# Nanobody design against a HEAT repeat domain-containing protein

Target, a HEAT repeat domain-containing protein: MNKTDSMAFLRAQQPLPDDDQLSQDLIDAYDVARRLFVADPDRAALSLFLRSFGTGDGWGVYPLVEDVFHACDRSDTVAAIREALEDPTLPDGSRYWVTQLAAAFPDSTLREGLARSLRSAHPDVREAAEMALEMLDRHATR

Starting nanobody: QVQLVETGGGLVQPGGSLRLSCTASGFTLSDENVTWYRQAPGKQRELVAVILASGDITNYTDSVRGRFTISRDNTKNMVYLQMNSLKPEDTAVYYCNVFLLFSWGQGTQVTVSS

Predicted complex (target, then binder):
Amino acid sequence: MNKTDSMAFLRAQQPLPDDDQLSQDLIDAYDVARRLFVADPDRAALSLFLRSFGTGDGWGVYPLVEDVFHACDRSDTVAAIREALEDPTLPDGSRYWVTQLAAAFPDSTLREGLARSLRSAHPDVREAAEMALEMLDRHATR
Amino acid sequence: QVQLVETGGGLVQPGGSLRLSCTASGFTLSDENVTWYRQAPGKQRELVAVILASGDITNYTDSVRGRFTISRDNTKNMVYLQMNSLKPEDTAVYYCNVFLLFSWGQGTQVTVSS
Repeated sequence: MNKTDSMAFLRAQQPLPDDDQLSQDLIDAYDVARRLFVADPDRAALSLFLRSFGTGDGWGVYPLVEDVFHACDRSDTVAAIREALEDPTLPDGSRYWVTQLAAAFPDSTLREGLARSLRSAHPDVREAAEMALEMLDRHATR
Repeated sequence: QVQLVETGGGLVQPGGSLRLSCTASGFTLSDENVTWYRQAPGKQRELVAVILASGDITNYTDSVRGRFTISRDNTKNMVYLQMNSLKPEDTAVYYCNVFLLFSWGQGTQVTVSS
């Protein structure tokens, strides 16, 4: 699957189905797209990945998506995470993973978006936001 | 503090065996699906093995199937990766992770060298 097909695939998965509705073919195609953008970074894909997460861990694949963001410029990554966190229409599964990613890329501009995650109805999202803000506070005091 | 720690890595000859341990502190590992990942030098991080909270349902990436076994010891709050018939291409840093506490630890280095 080339970059054009991978972008089209991601646009069709906003978000992916929840874990109990995934198929092996679907999650394998998602992992192919992820591997492609780790090897050939493209900031245009960041917004798509941030809205791709269904509920669950993608049968273990969603944690690997962090590597896409490490492959891009930090400023592009932070900007994309901020935009997603501040988007009130962000799916709940995606909000969880975007909040987790915020902990990996601490930046003071993420505070408003993380405050939205703190107000989530989902305990897992609130807990992730508390951790991300703790990491941000530790980073800021260095 | 809630964390996961990987141990048990080392230097081993091809054909040898190692057992990696994933130890949880601050939470109960028996309630979590646990996944092992690895990252070889110059390569992307990849999924290796997963064990579901039920304890009997496991899955493996094709390159390790039949050689690696993931298992759980709830009395010690640990998950293991038994690695047999090791090959040079298994050389990597190995990480364990859970859905609840997604954060990459330091990992444990496995080196398979003749």

The site is mostly helical, with a loop from Thr55 to Gly60. The nanobody's framework residues Tyr37, Arg45, Leu47 and Trp104 cover the target's Gly60, Pro63 and Leu64. In its third binding loop, CDR3, Phe99 meets the target's Gly56, Asp57, Tyr96 and Trp97, while Phe102 meets Pro63, Glu66, Trp97 and Gln100.

All structures and outcomes come from a prediction model and may not reflect real binding. Numbering is sequential along each chain, and mutations are always in the nanobody.

## Trial 1

With phenylalanine 99 to valine, leucine 101 to valine and phenylalanine 102 to tyrosine, binding probably deteriorates sharply. The model cannot place this variant reliably. Both CDR3 rings that touch the target change at once, so the cause cannot be assigned.

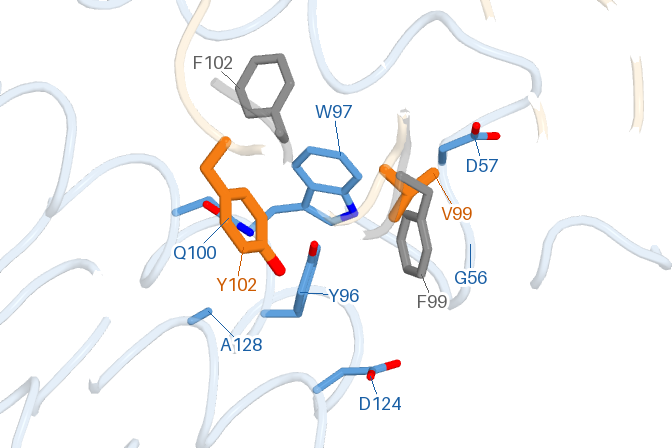
Phenylalanine 99 to valine and phenylalanine 102 to tyrosine, overlaid on the earlier pose near target Tyr96, Trp97 and Gln100, with old side chains gray, new ones orange and target residues blue. Only one of the repeated predictions is pictured each time, with dashes for its possible hydrogen bonds; a bond that most other predictions lack is treated as absent in the text.

## Trial 2

Phenylalanine 99 to tryptophan, leucine 101 to arginine and phenylalanine 102 to leucine compute as negative for binding against the starting design. Arg101 gains a salt bridge to target Glu127. However, Trp99 stops packing on target Tyr96, though its backbone hydrogen bond survives, and Leu102 loses target Glu66 and Gln100. The lost packing may outweigh the new charge pair.

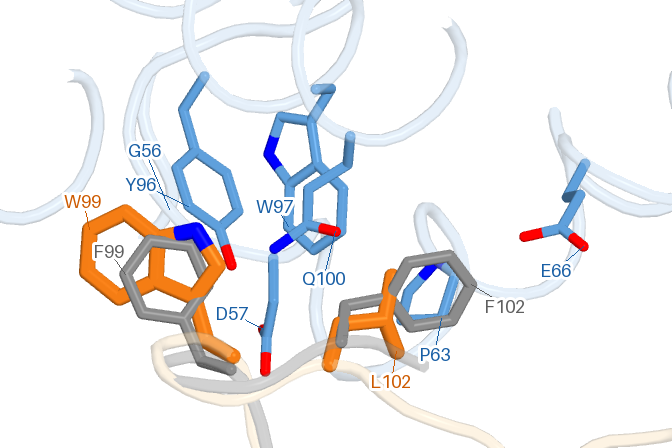
Phenylalanine 99 to tryptophan and phenylalanine 102 to leucine, with target Pro63, Tyr96 and Trp97.

## Trial 3

Introducing isoleucine 57 to arginine increases predicted affinity, and the mutation is carried forward. Neither side chain touches the target consistently. Elsewhere, the nanobody's Asn33 now packs against and hydrogen-bonds to target Asp57, and its Thr35 settles on target Gly60. The benefit may be indirect, perhaps because a positive charge suits this acidic surface.

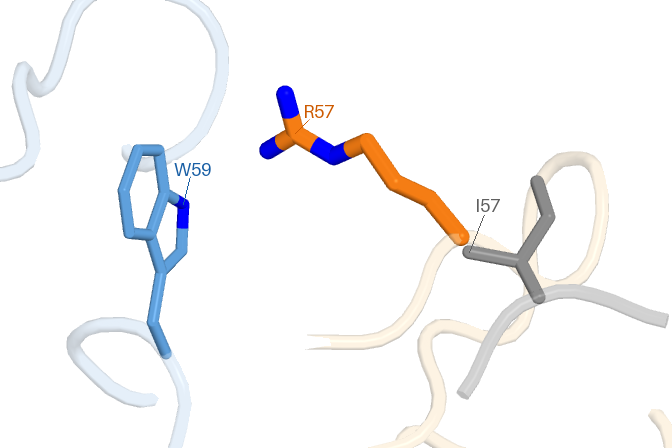
Isoleucine 57 to arginine, with target Trp59.

## Trial 4

With threonine 28 to serine, phenylalanine 99 to lysine and leucine 100 to arginine, the nanobody is expected to outbind the best design so far. All three are kept.

Lys99 retains the ring's packing partners and the backbone hydrogen bond to target Tyr96, losing the one to target Gln100. Arg100, like the leucine, only grazes the target, and position 28 makes no lasting contact. Added positive charge near target Asp57, Asp124 and Glu127 is a plausible explanation, but no mutation is isolated.

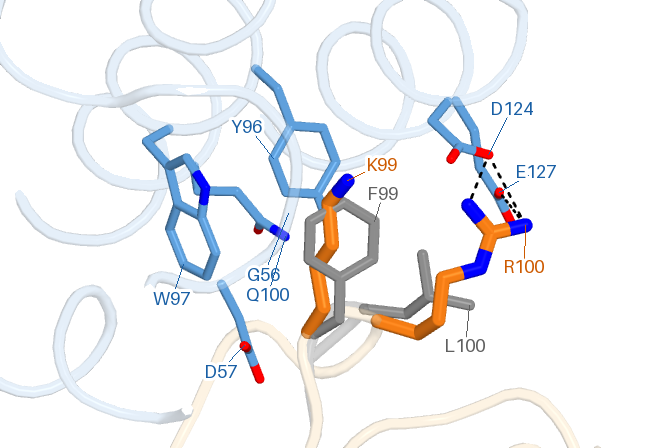
Phenylalanine 99 to lysine and leucine 100 to arginine, with target Asp57, Tyr96, Asp124 and Glu127.

## Trial 5

With threonine 35 to isoleucine, arginine 100 to glutamine and phenylalanine 102 to tyrosine, the modelled complex seems much more loosely bound. Ile35 still meets target Gly60, and the new glutamine makes only glancing contact. Tyr102 leaves target Gln100 for Ala103, Ala104 and Met131. The nanobody also loses contacts with target Asp19, Gly56 and Trp59, suggesting a wider shift in its seating.

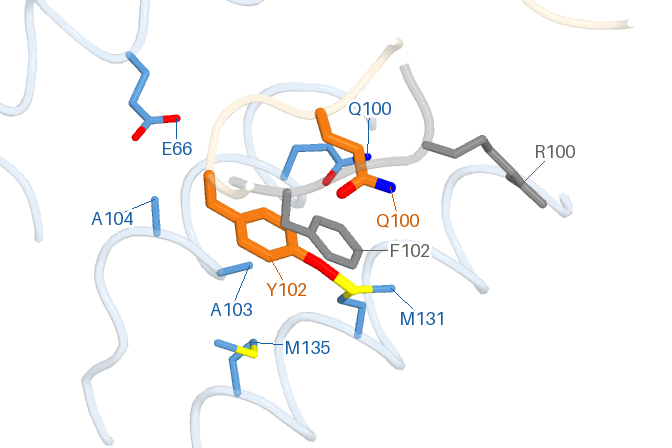
Arginine 100 to glutamine and phenylalanine 102 to tyrosine, with the old nanobody overlaid on the new pose near target Gln100, Ala103 and Met131.

## Trial 6

For the variant with asparagine 59 to histidine, lysine 99 to phenylalanine and leucine 101 to isoleucine, binding probably deteriorates. His59 keeps the hydrogen bond to target Gln24 and adds packing there and on target Trp59. Phe99 adds packing on target Asp124, position 101 stays clear, and the nanobody's Asn33 stops packing on target Asp57. Extra packing may not compensate for removing a positive charge among acidic residues.

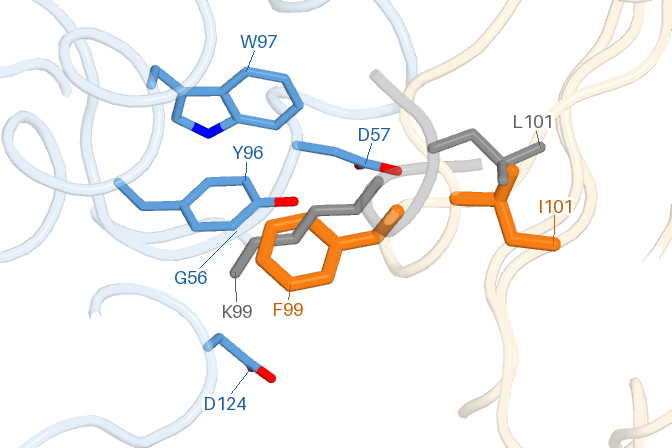
Lysine 99 to phenylalanine and leucine 101 to isoleucine, with target Asp57, Tyr96, Trp97 and Asp124.

## Trial 7

Against the best design so far, phenylalanine 102 to aspartate computes as strongly negative for binding. No dependable pose emerges. The ring that lay on target Gln100 becomes a short carboxylate, which probably both sacrifices packing and repels the acidic surface.

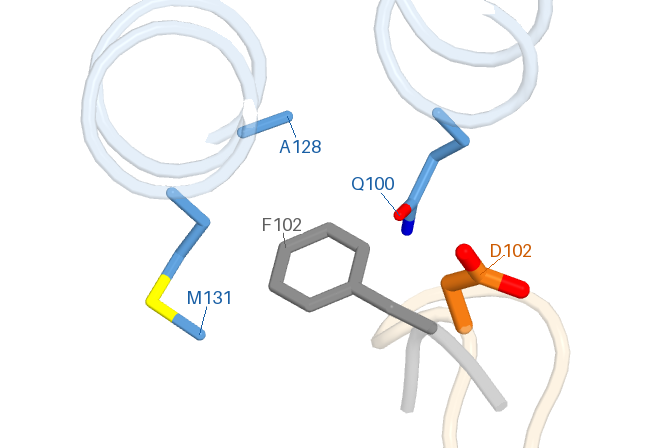
Phenylalanine 102 to aspartate, overlaid on the earlier pose with target Gln100, Ala128 and Met131.

## Trial 8

Introducing arginine 100 to phenylalanine and phenylalanine 102 to tyrosine greatly decreases predicted affinity. Phe100 merely brushes target Tyr96 and Gln100, while Tyr102 keeps target Gln100 and adds Ala104. These contacts do not explain the drop. Every variant with Tyr102 has fared badly, so its hydroxyl may be poorly accommodated, though it is never tested alone.

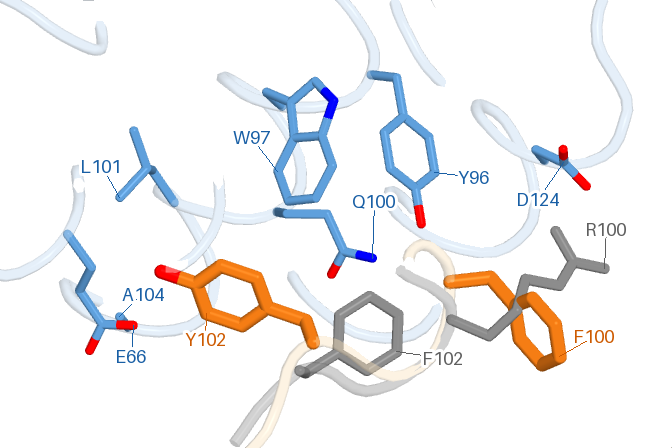
Arginine 100 to phenylalanine and phenylalanine 102 to tyrosine, with target Tyr96, Gln100 and Ala104.

## Trial 9

With glutamate 32 to tyrosine and leucine 52 to serine, the nanobody is expected to outbind the best design so far, and both are carried forward. Position 32 has no persistent contact, and Ser52 meets target Trp59 as the leucine did.

The gains appear in CDR3: Phe102 adds packing on target Tyr96 and Glu127, and the Leu101 backbone hydrogen-bonds to target Gln100. A hydrogen bond to target Gln24 and packing on Gly56 are lost. In this pose, Lys99 and Arg100 form salt bridges with target Asp124 and Glu127, respectively. Removing a negative charge or trimming position 52 could each allow better seating.

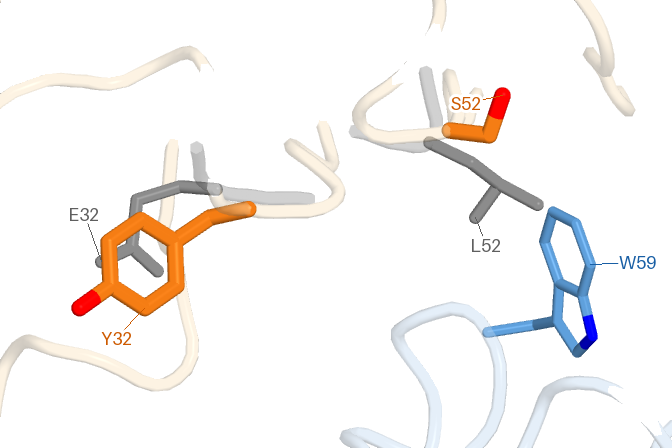
Glutamate 32 to tyrosine and leucine 52 to serine, with target Trp59.

## Trial 10

With asparagine 33 to serine and arginine 100 to asparagine, the modelled complex seems more loosely bound. The shorter Ser33 loses the hydrogen bond to target Asp57, and Asn100 loses the salt bridge to target Glu127. The recent gains at the nanobody's Leu101 and Phe102 also disappear. Either mutation could be responsible.

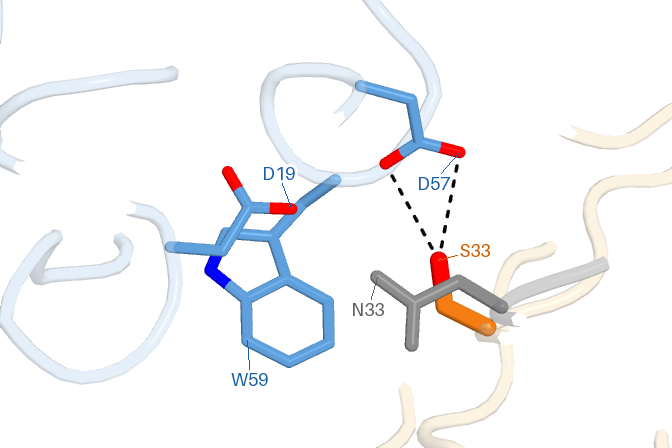
Asparagine 33 to serine, with target Asp19, Asp57 and Trp59.

## Trial 11

For the variant with asparagine 33 to glutamate, serine 52 to tryptophan and lysine 99 to isoleucine, binding probably deteriorates sharply. Glu33 replaces a hydrogen bond with a negative charge close to target Asp19 and Asp57. Trp52 still meets target Trp59. Ile99 packs broadly but gives up the target's Asp124 salt bridge and Thr55 backbone hydrogen bond. Poorer charge matching is a likely contributor.

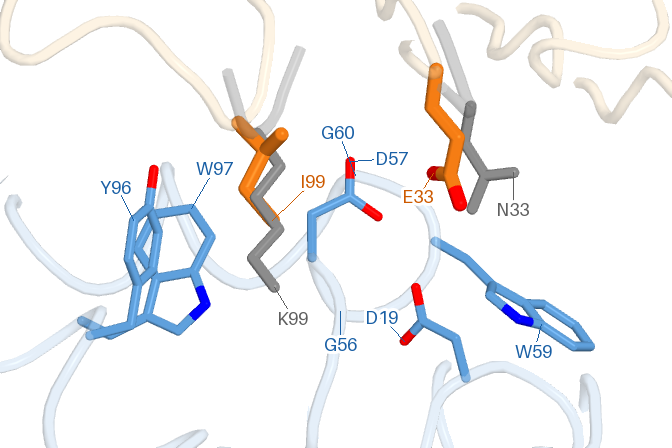
Asparagine 33 to glutamate and lysine 99 to isoleucine, with target Asp19, Asp57, Tyr96 and Trp97.

## Trial 12

Serine 52 to proline computes as roughly flat for binding against the best design so far, and is not adopted. Pro52 still rests on target Trp59. The hydrogen bond to target Gln24 returns, while some contacts of the nanobody's Leu101 and Phe102 lapse. The serine hydroxyl appears dispensable.

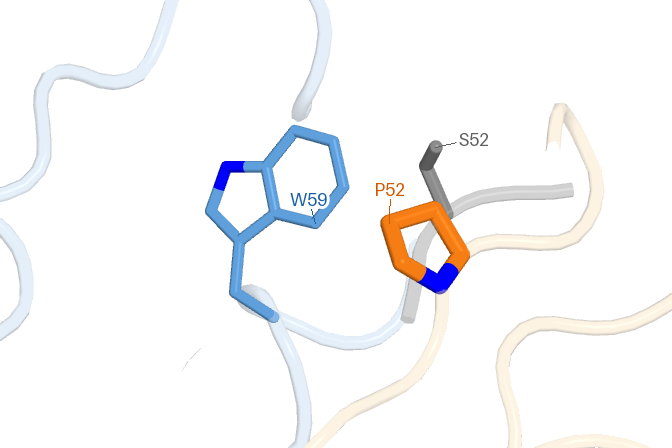
Serine 52 to proline, with target Trp59.

## Trial 13

Introducing arginine 100 to isoleucine leaves predicted affinity essentially unchanged, so the arginine stays. The salt bridge to target Glu127 disappears, and Phe102 trades target Tyr96 and Glu127 for Ala103. That salt bridge therefore seems to add little. This points toward position 33 in trial 10, although asparagine and isoleucine need not behave alike at position 100.

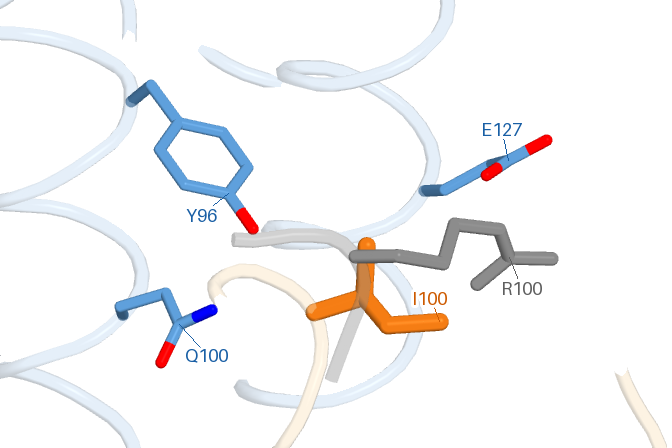
Arginine 100 to isoleucine, with target Tyr96, Gln100 and Glu127.

## Trial 14

With threonine 35 to lysine and asparagine 59 to glycine, the nanobody is expected to fall far short of the best design so far. Lys35 forms a salt bridge with target Asp57, but the nanobody's Asn33 loses its hold on that residue. Gly59 loses the packing on target Gln24. The long lysine may displace a better partner, so positive charge is not automatically useful here.

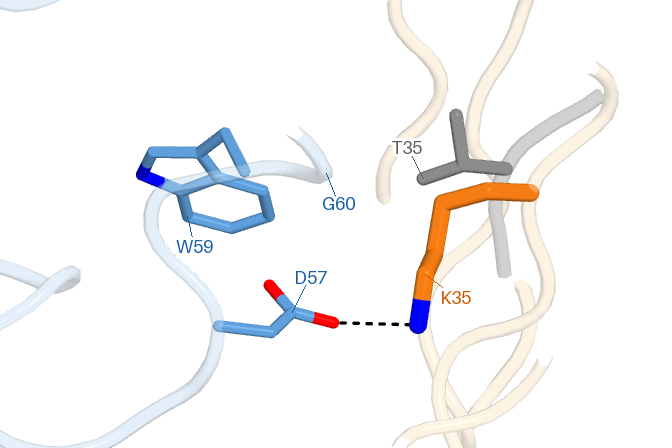
Threonine 35 to lysine, with target Asp57, Trp59 and Gly60.

## Trial 15

With serine 52 to alanine and leucine 101 to isoleucine, the modelled complex seems about as tightly bound, and neither is kept. Ala52 maintains contact with target Trp59, while Ile101 loses the backbone hydrogen bond to target Gln100. Both positions appear to tolerate conservative changes.

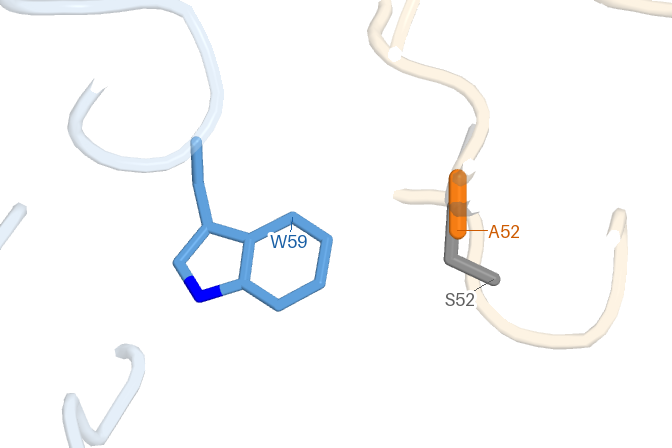
Serine 52 to alanine, with target Trp59.

## Trial 16

For the variant with arginine 57 to tyrosine, asparagine 59 to threonine and lysine 99 to asparagine, binding probably deteriorates sharply. Tyr57 only skims target Trp59, where the arginine had come to pack, and Thr59 loses target Gln24. Asn99 touches only target Asp57, giving up Thr55, Tyr96, Trp97 and Asp124. The nanobody's Asn33 also disengages. New backbone hydrogen bonds from Arg100 apparently cannot offset such widespread losses.

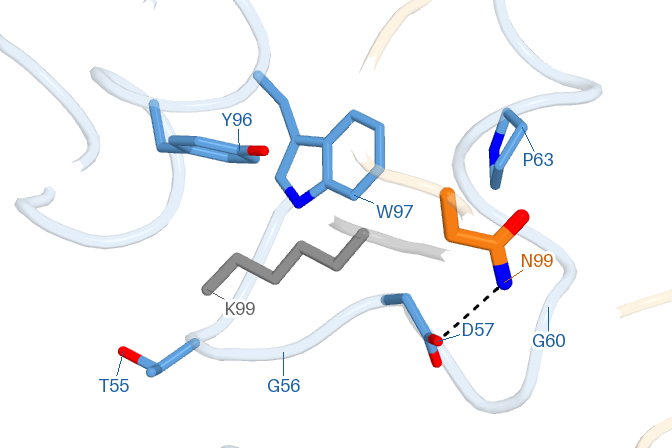
Lysine 99 to asparagine, with target Thr55, Asp57, Tyr96 and Trp97.

## Trial 17

Against the best design so far, asparagine 33 to aspartate, arginine 100 to asparagine and phenylalanine 102 to isoleucine compute as strongly negative for binding. Asp33 puts a like charge beside target Asp19 and Asp57, and Asn100 loses target Glu127. Ile102 touches only target Ala103, whereas the ring spanned Tyr96, Gln100, Glu127, Ala128 and Met131. Repulsion and lost packing may both contribute.

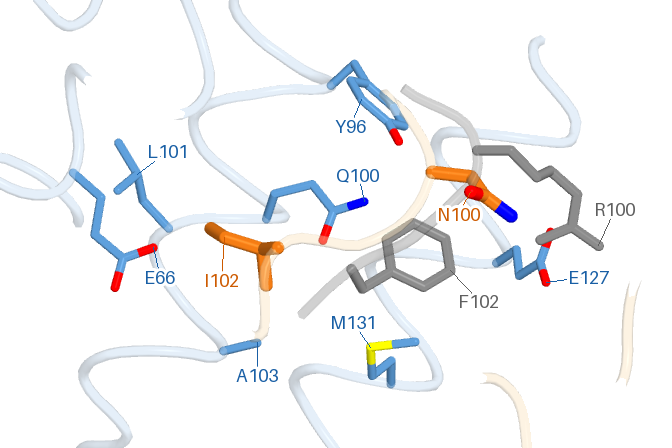
Arginine 100 to asparagine and phenylalanine 102 to isoleucine, with target Tyr96, Ala103, Glu127 and Met131.

## Trial 18

Introducing phenylalanine 102 to lysine greatly decreases predicted affinity, and the model finds no trustworthy pose. Even beside target Glu127, a positive charge does not replace the ring. Since aspartate also fares badly, this position probably depends on a broad, nonpolar face.

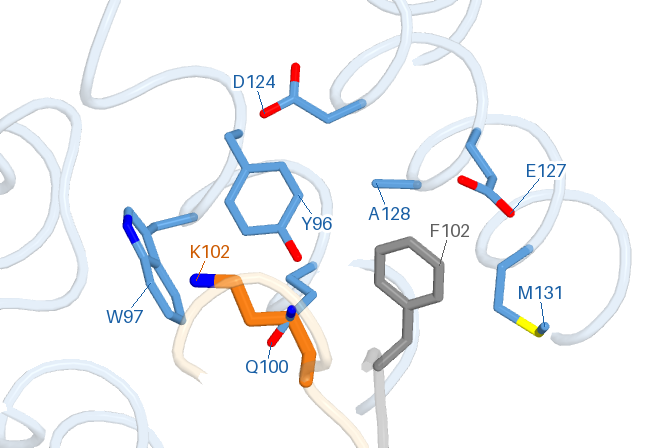
Phenylalanine 102 to lysine, overlaid on the earlier pose with target Tyr96, Gln100, Glu127 and Met131.

## What the target wants

The best design overall comes from trial 9: QVQLVETGGGLVQPGGSLRLSCTASGFSLSDYNVTWYRQAPGKQRELVAVISASGDRTNYTDSVRGRFTISRDNTKNMVYLQMNSLKPEDTAVYYCNVKRLFSWGQGTQVTVSS

It carries Ser28, Tyr32, Ser52, Arg57, Lys99 and Arg100. It is predicted to bind far better than the starting nanobody, with a confidently modelled interface.

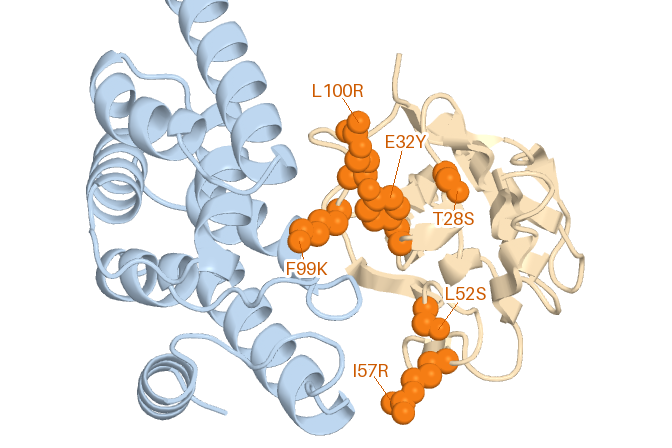
The final complex, with the target pale blue, the nanobody pale orange and side chains that differ from the start as orange spheres.

The predictions favor phenylalanine at nanobody position 102, against target Tyr96, Gln100 and Met131. Every variant replacing it fares worse, though only the charged replacements are tested alone. At position 99 they favor lysine, whose chain packs on target Tyr96 and Trp97 while its charge reaches Asp124. At position 33 they favor asparagine, a neutral hydrogen-bond partner for target Asp57. The evidence for both comes from combined mutations.

Arginine at position 57 helps on its own, perhaps indirectly. Serine, alanine or proline all suit position 52 beside target Trp59, and positions 100 and 101 allow some variation. The framework's Tyr37, Arg45, Leu47 and Trp104 still cover target Gly60, Pro63 and Leu64, but are untested.

The predictions argue against acidic residues at position 33 and either charge at 102. More tentatively, they disfavor larger side chains at 35 and replacing Asn59. A new salt bridge is no assurance of better predicted binding when existing contacts are lost with it.